# Designing a minibinder against ribosome-recycling factor

A lone phenylalanine, the only aromatic residue of the site, sits at one end of a highly charged helical surface. That surface belongs to our target, ribosome-recycling factor from Nitratiruptor sp.

Target sequence: MELNEIYEYARDHMQKSLDVLKKDFNTLRTGRVTTAVVENIKVDYYGAPTPLNQAASVVAADATTIVISPWDKSLLGEIERAIQEANIGVNPNNDGDQIKLFFPPMTVEQREAEAKKAKQFGEKAKIAIRNVRRDANDKIKKLFKDKAITEDEEKRGLEEVQKITDEFIKKVDDLVKQKEQEIMKV

Starting minibinder, 69 residues: SEKISELKRSLKRANAEAEEAAMALLELFISGEITEEQYDAVMAELDKSFNDIQEMINIADAIERALNQ

Folding the sequences together gives this model.
Amino acid sequence: MELNEIYEYARDHMQKSLDVLKKDFNTLRTGRVTTAVVENIKVDYYGAPTPLNQAASVVAADATTIVISPWDKSLLGEIERAIQEANIGVNPNNDGDQIKLFFPPMTVEQREAEAKKAKQFGEKAKIAIRNVRRDANDKIKKLFKDKAITEDEEKRGLEEVQKITDEFIKKVDDLVKQKEQEIMKV
Amino acid sequence: SEKISELKRSLKRANAEAEEAAMALLELFISGEITEEQYDAVMAELDKSFNDIQEMINIADAIERALNQ
């Protein structure tokens, strides 16, 4: 494995750590409701359990409102019952044409709790990034031990891996800060 | 030598302990026992410590190489 291949290994695996961080962020509640809150709800569609989004148009009309427009208005009652049974914390509003879900805004305390989770995910990502640094450094030291590179090449390689590490740690800090601001925005 | 190997093992343990300290600090922040400002200040020093420990490991490896010539 050559030095450039080790650098690509480091970048690829550190990028995977960022990708995991972004996925972890998707579990956080921001000040805006998403259709994910009803994603797992199934309705009885002619005797078959059917995902809600296949029986209805589901949209986030604003930060606190989800509007569910069934393809077939005869399903309104069944959709209403399925949502009530899912116990998602709000009562569906059925107006005869659509079902609307009105979610209370997150409190400051709730936003602060979610922002703390963002920091927690960030620290997890940094640990993963530093583990990749350790692995990349071990590979470079092995190249020198095997006489595949010089002492100067090893030193420059270790410095390059540290530079890559600092770059990705900065990216984690920036992503966490951005997510915290998004969560705290009213 | 055996002593340089012990140094390297000690540095790896120091890194693991710094990670445990980072997790403990995070728990204090999550529980509300410390502020975000306090958390950020200590974590910045831990981040420096992680880099310093890695540099010490790299130096220890170089010393070991010189001793084994």

All structures and binding outcomes here come from computation, and none has been measured. Each mutant is made from the current lead, the best design so far, and compared with it. Mutations are always in the binder.

## Mutant 1

Q: What does N to D at position 15, in helix 1, do?

A: The calculation favors it, and it becomes the current lead. N15 only grazes target R134, whereas D15 forms a salt bridge with it. The new charge pair may explain the gain, although binder D47 loses its bridge to target R130.

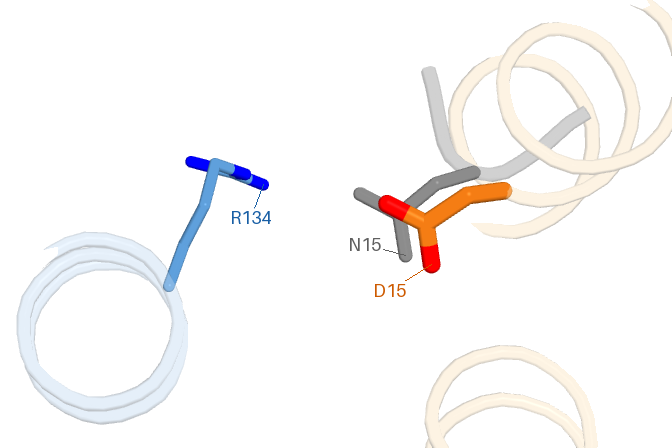
N to D at position 15 beside target R134, with the old side chain gray, the new one orange and target residues blue. Only one of the repeated predictions is pictured each time, with dashes for its possible hydrogen bonds; the discussion ignores those that don't recur across predictions.

## Mutant 2

Q: How does F to D at position 50, in helix 2, fare?

A: It scores below the current lead and is dropped. Like the ring, the aspartate lies against target R130, and it adds salt bridges to target R130 and R133. These apparently cannot replace a broad nonpolar surface against the arginine.

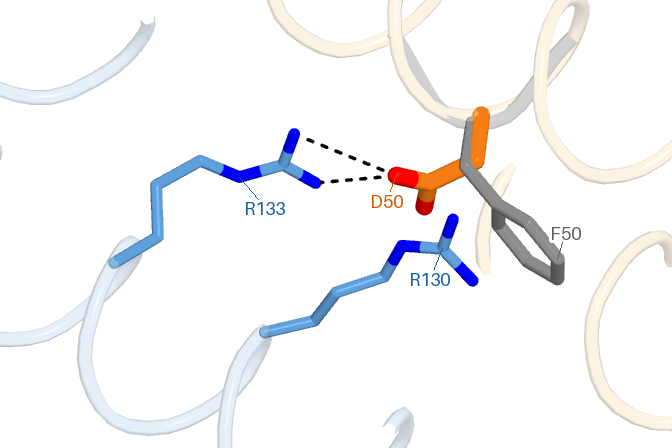
F to D at position 50, with target R130 and R133.

## Mutant 3

Q: What about M to S at position 43, in helix 2?

A: This mutant is expected to be a stronger binder and takes over as the current lead. The methionine rests against target E123, while the serine just brushes target K126, and binder L26 gains contact with target K119. A small polar residue may sit more comfortably among these charges.

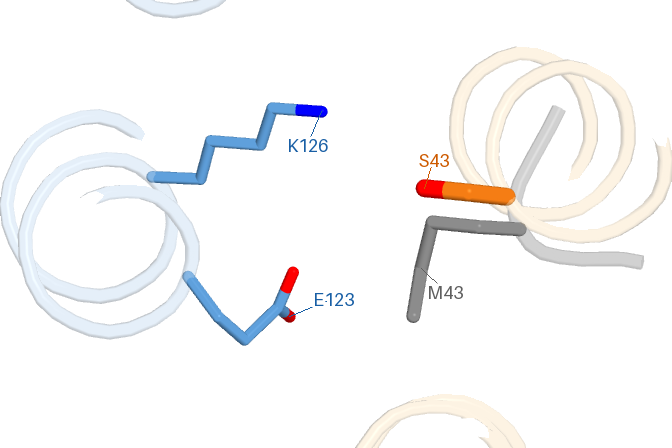
M to S at position 43, with target E123 and K126.

## Mutant 4

Q: What follows from E to K at position 20, E to A at position 27 and F to Y at position 29, all in helix 1?

A: The mutant scores above the current lead, so all three are carried forward. Positions 20 and 27 have no lasting target contact before or after. Y29 keeps the ring's packing against target K116 and K119 and shows a backbone hydrogen bond to K116, one also seen in the starting design. No single mutation can take the credit.

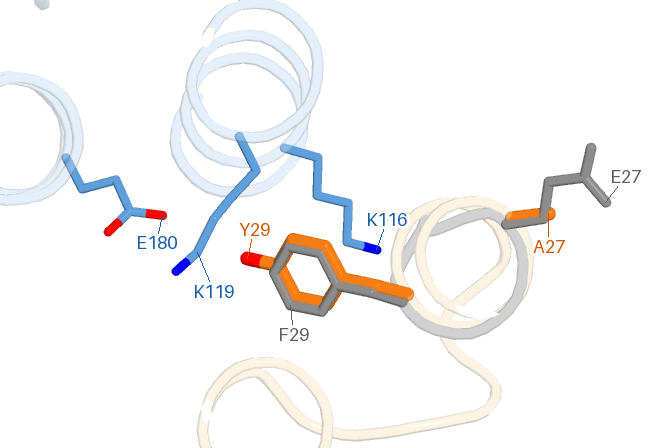
F to Y at position 29 and E to A at position 27, with target K116, K119 and E180.

## Mutant 5

Q: Where does D to G at position 47, in helix 2, leave us?

A: It is disfavored, and D47 stays. Glycine escapes the nearby negative charge of target D173 but gives up the salt bridge to target K126. That loss, or glycine's tendency to loosen helices, could be responsible.

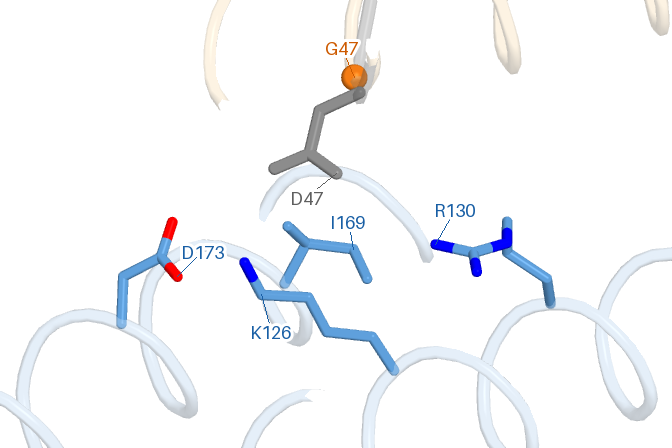
D to G at position 47, with target K126, R130, I169 and D173.

## Mutant 6

Q: What happens with N to D at position 51, in helix 2?

A: It scores about level with the current lead and is not kept. N51 hydrogen-bonds to target R133, Q162 and D166. The aspartate keeps the bond to Q162 and forms a salt bridge with R133, but faces the like charge of D166, so gain and penalty may cancel.

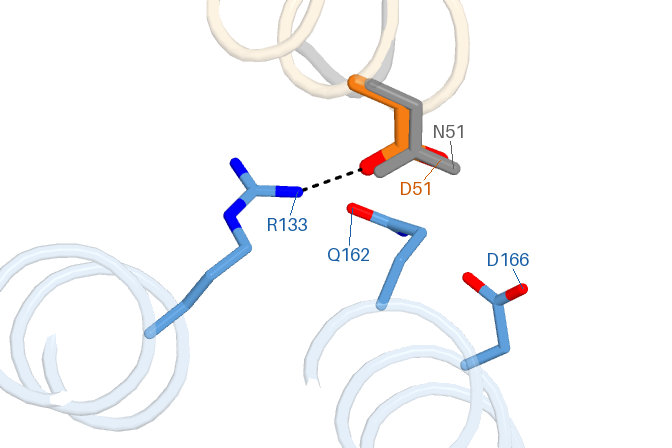
N to D at position 51, with target R133, Q162 and D166.

## Mutant 7

Q: What if we combine K to L at position 3, L to V at position 26 and E to D at position 64?

A: The prediction hardly moves, and the current lead stands. Positions 3 and 64 stay out of steady contact. In helix 1, L26 lies against target Q120 and E123, and valine against target K119 and Q120, while binder E19 gains contact with target I127. The smaller aliphatic residue seems tolerated.

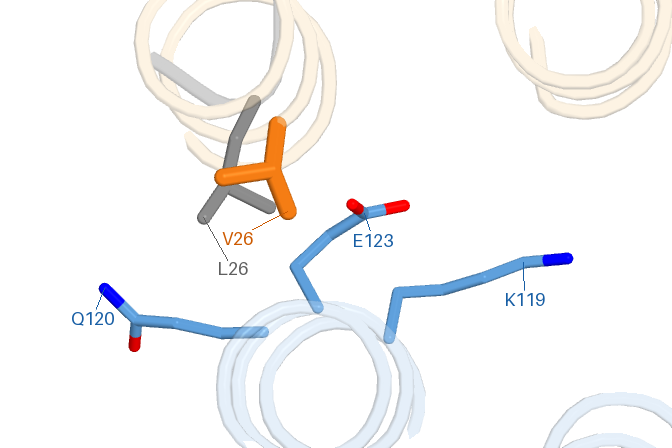
L to V at position 26, with target K119, Q120 and E123.

## Mutant 8

Q: How does F to A at position 50 compare?

A: It scores far below the current lead, so F50 stays. Alanine still touches target R130, and binder D47 regains its bridge to that arginine. A methyl group covers much less than a ring, which suggests that the extent of the packing matters.

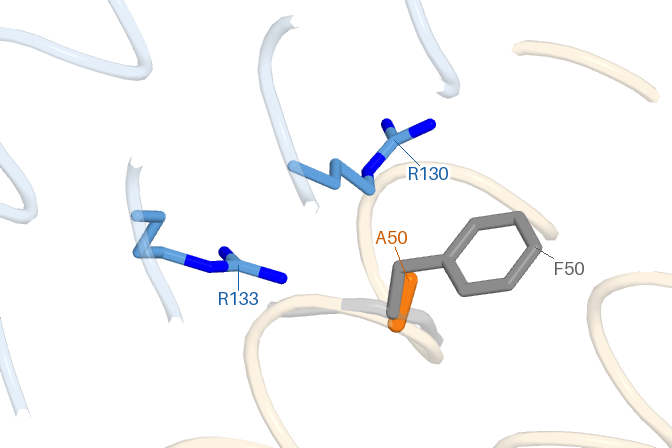
F to A at position 50, with target R130 and R133.

## Mutant 9

Q: What comes of E to K at position 6, A to L at position 18 and L to V at position 26?

A: The calculation has no clear preference, and none is kept. Positions 6 and 18, in helix 1, engage the target in neither form. Valine preserves leucine's contacts with target Q120 and E123 and again looks like an adequate substitute.

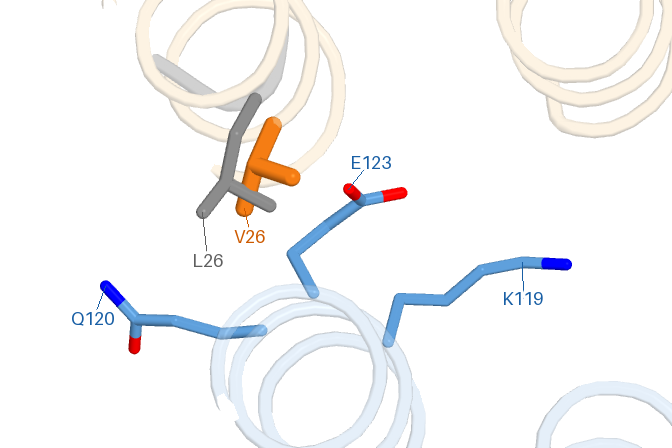
L to V at position 26, with target K119, Q120 and E123.

## Mutant 10

Q: And S to T at position 5, in helix 1?

A: The result is essentially a tie, leaving the current lead in place. Neither side chain holds a contact with the target.

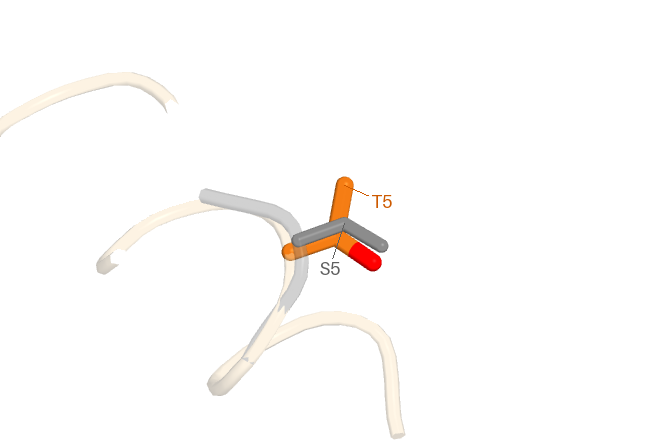
S to T at position 5, with no target residue near enough to draw.

## Mutant 11

Q: What does L to Y at position 26 do?

A: A much weaker binder is expected, and L26 stays. Tyrosine keeps the contact with target Q120 but loses target E123, even as binder I30 gains packing against target K116. Since valine is tolerated, the long aromatic side chain probably fits this spot poorly.

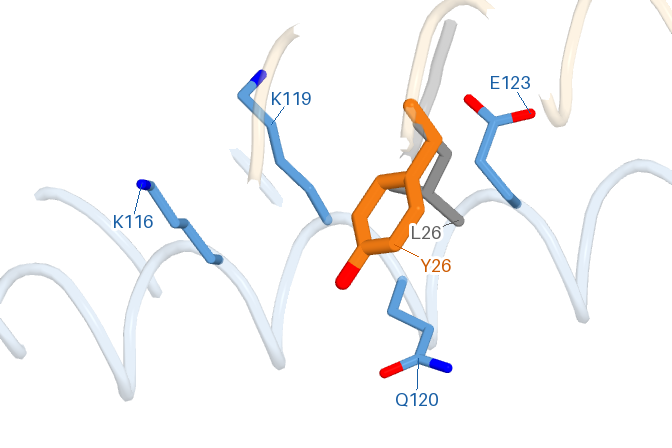
L to Y at position 26, with target K116, K119, Q120 and E123.

## Mutant 12

Q: What if L to Y at position 26 comes with Y to Q at position 29 and S to N at position 43?

A: The calculation strongly disfavors the set, which is discarded. The binder cannot be placed reliably, so its new contacts are unknown. Tyrosine at 26 is already costly alone, and removing the ring that lies against target K116 and K119 may add to that. The effect of replacing the lightly engaged S43 cannot be separated.

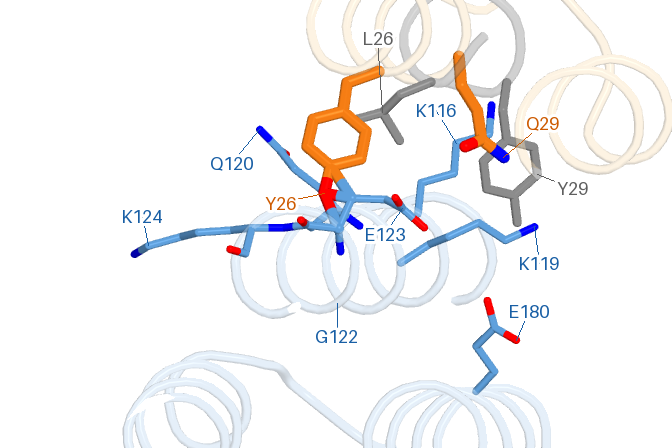
L to Y at position 26 and Y to Q at position 29, with target residues including K116, K119, Q120 and E123.

## Mutant 13

Q: How do E to K at position 19, L to K at position 26 and D to A at position 40 fare together?

A: They score far below the current lead and are dropped. No trustworthy bound arrangement emerges. In the current lead, E19 pairs with target R130, D40 pairs with target K119, and L26 supplies nonpolar packing. Removing acids and adding lysines plausibly suits this basic stretch badly, though no mutation is tested alone.

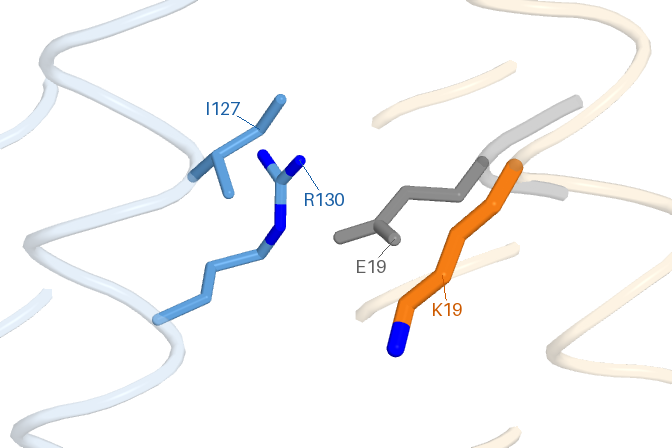
E to K at position 19, with the mutant laid onto the earlier design's pose beside target I127 and R130.

## Mutant 14

Q: What about D to N at position 47, F to K at position 50 and N to E at position 58, all in helix 2?

A: This mutant is expected to be a far weaker binder and is set aside. It sits differently on the target. Position 47 trades its bridge to target K126 for a glancing contact with target T27, position 50 leaves target R130, and position 58 leaves target K141 and L158. Losing the ring likely contributes, given the other mutants at position 50.

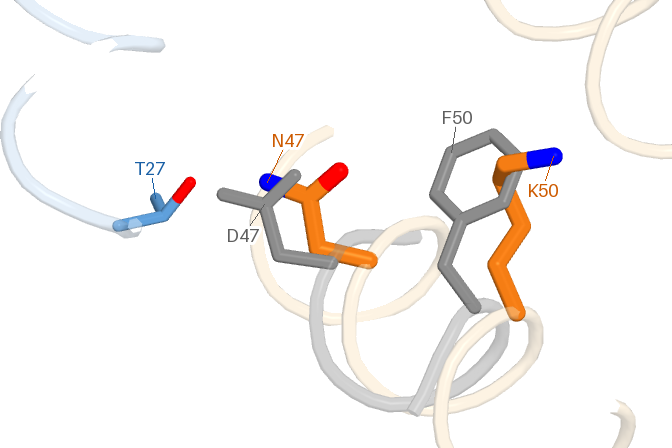
D to N at position 47 and F to K at position 50, with the old binder laid onto the new pose near target T27.

## Mutant 15

Q: What is the effect of E to V at position 19, in helix 1?

A: The two designs score about alike, and E19 stays. Valine loses the salt bridge to target R130, but binder D47 picks one up with the same arginine, which may compensate.

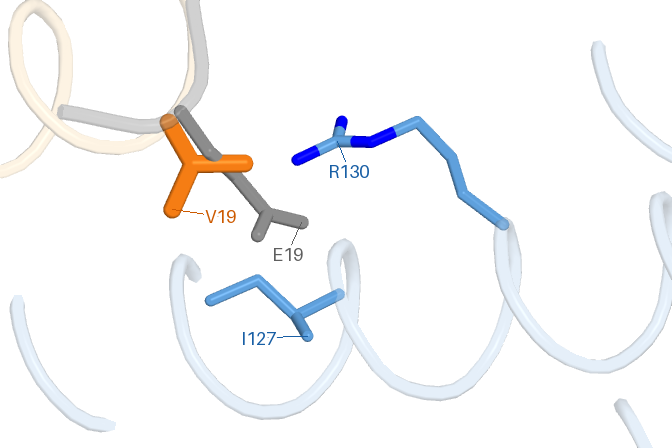
E to V at position 19, with target I127 and R130.

## Mutant 16

Q: What follows from L to P at position 26, Q to E at position 54 and D to E at position 61?

A: The combination is disfavored and not kept. In helix 2, E54 retains packing against target R133 and adds a salt bridge to target R134 and a hydrogen bond to target N137, while E61 loses the bridge to target K141. Proline touches target K119 and Q120, but binder Y29 and E36 lose their packing against target K116 and K119, respectively. A distorted helix 1 or the lost bridge may outweigh the additions.

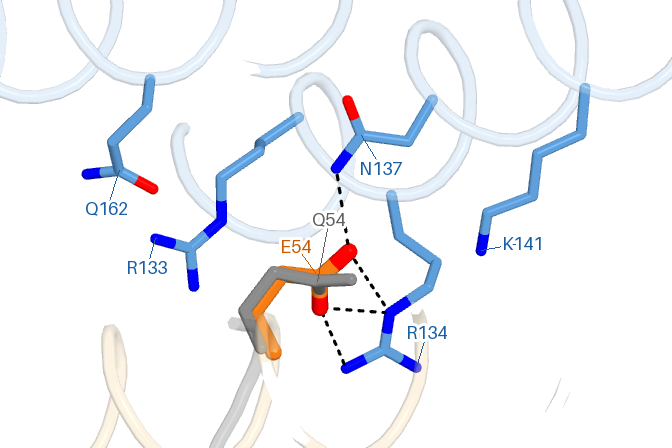
Q to E at position 54, with target residues including R133, R134 and N137.

## Mutant 17

Q: Where do E to Q at position 36, D to E at position 47 and N to D at position 58, all in helix 2, take us?

A: The mutant scores below the current lead, which stands. Q36 loses the packing and salt bridge with target K119. E47 bridges to target R130 instead of K126 and touches target I169, while D58 forms a salt bridge with target K141 and a hydrogen bond to target N137. The pairings given up may matter more than those gained, but the mutations cannot be separated.

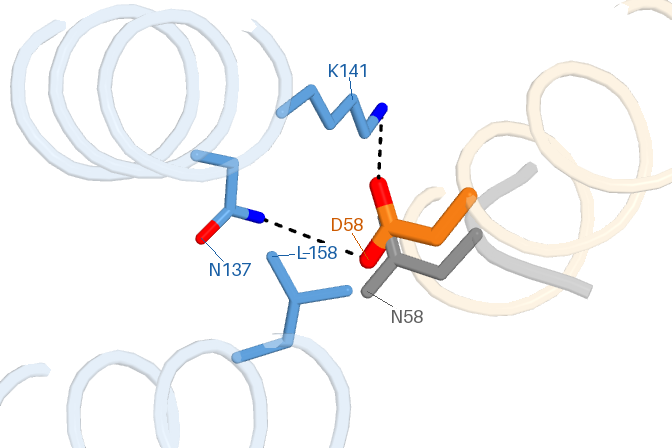
N to D at position 58, with target N137, K141 and L158.

## What this target wants

The best design overall is mutant 4, which scores far above the start. It carries D15, K20, A27, Y29 and S43.

Final sequence: SEKISELKRSLKRADAEAEKAAMALLALYISGEITEEQYDAVSAELDKSFNDIQEMINIADAIERALNQ

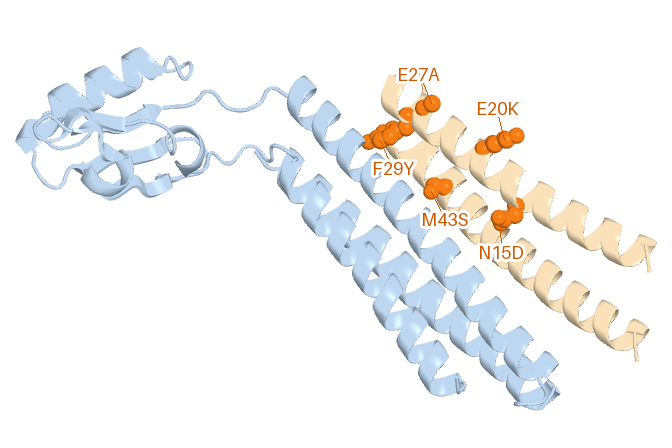
The whole final complex, with the target pale blue, the binder pale orange and side chains that differ from the start as orange spheres.

The predictions favor well-fitted packing surrounded by complementary charges. The clearest preferences are phenylalanine at binder position 50, against target R130, and a compact aliphatic residue, leucine or valine, at position 26 beside target Q120. Serine is favored over methionine at 43. Aspartate is favored at 15, although its bridge to target R134 comes and goes and is absent from the final model.

In that confidently modelled interface, the ring at binder position 29 lies against target K116 and K119. Binder acids at 36 and 40, at 47 and at 61 pair with target K119, K126 and K141, respectively. Neutral amides at 51 and 58 supply hydrogen bonds, and binder R65 meets target F144 and E154. Most of these positions are not tested singly.

The predictions argue against alanine or aspartate at 50, tyrosine at 26 and glycine at 47. Less certainly, they also argue against proline at 26 and lysines facing the target's basic stretch. An added salt bridge does not by itself earn a better prediction, especially when it costs packing or brings like charges together.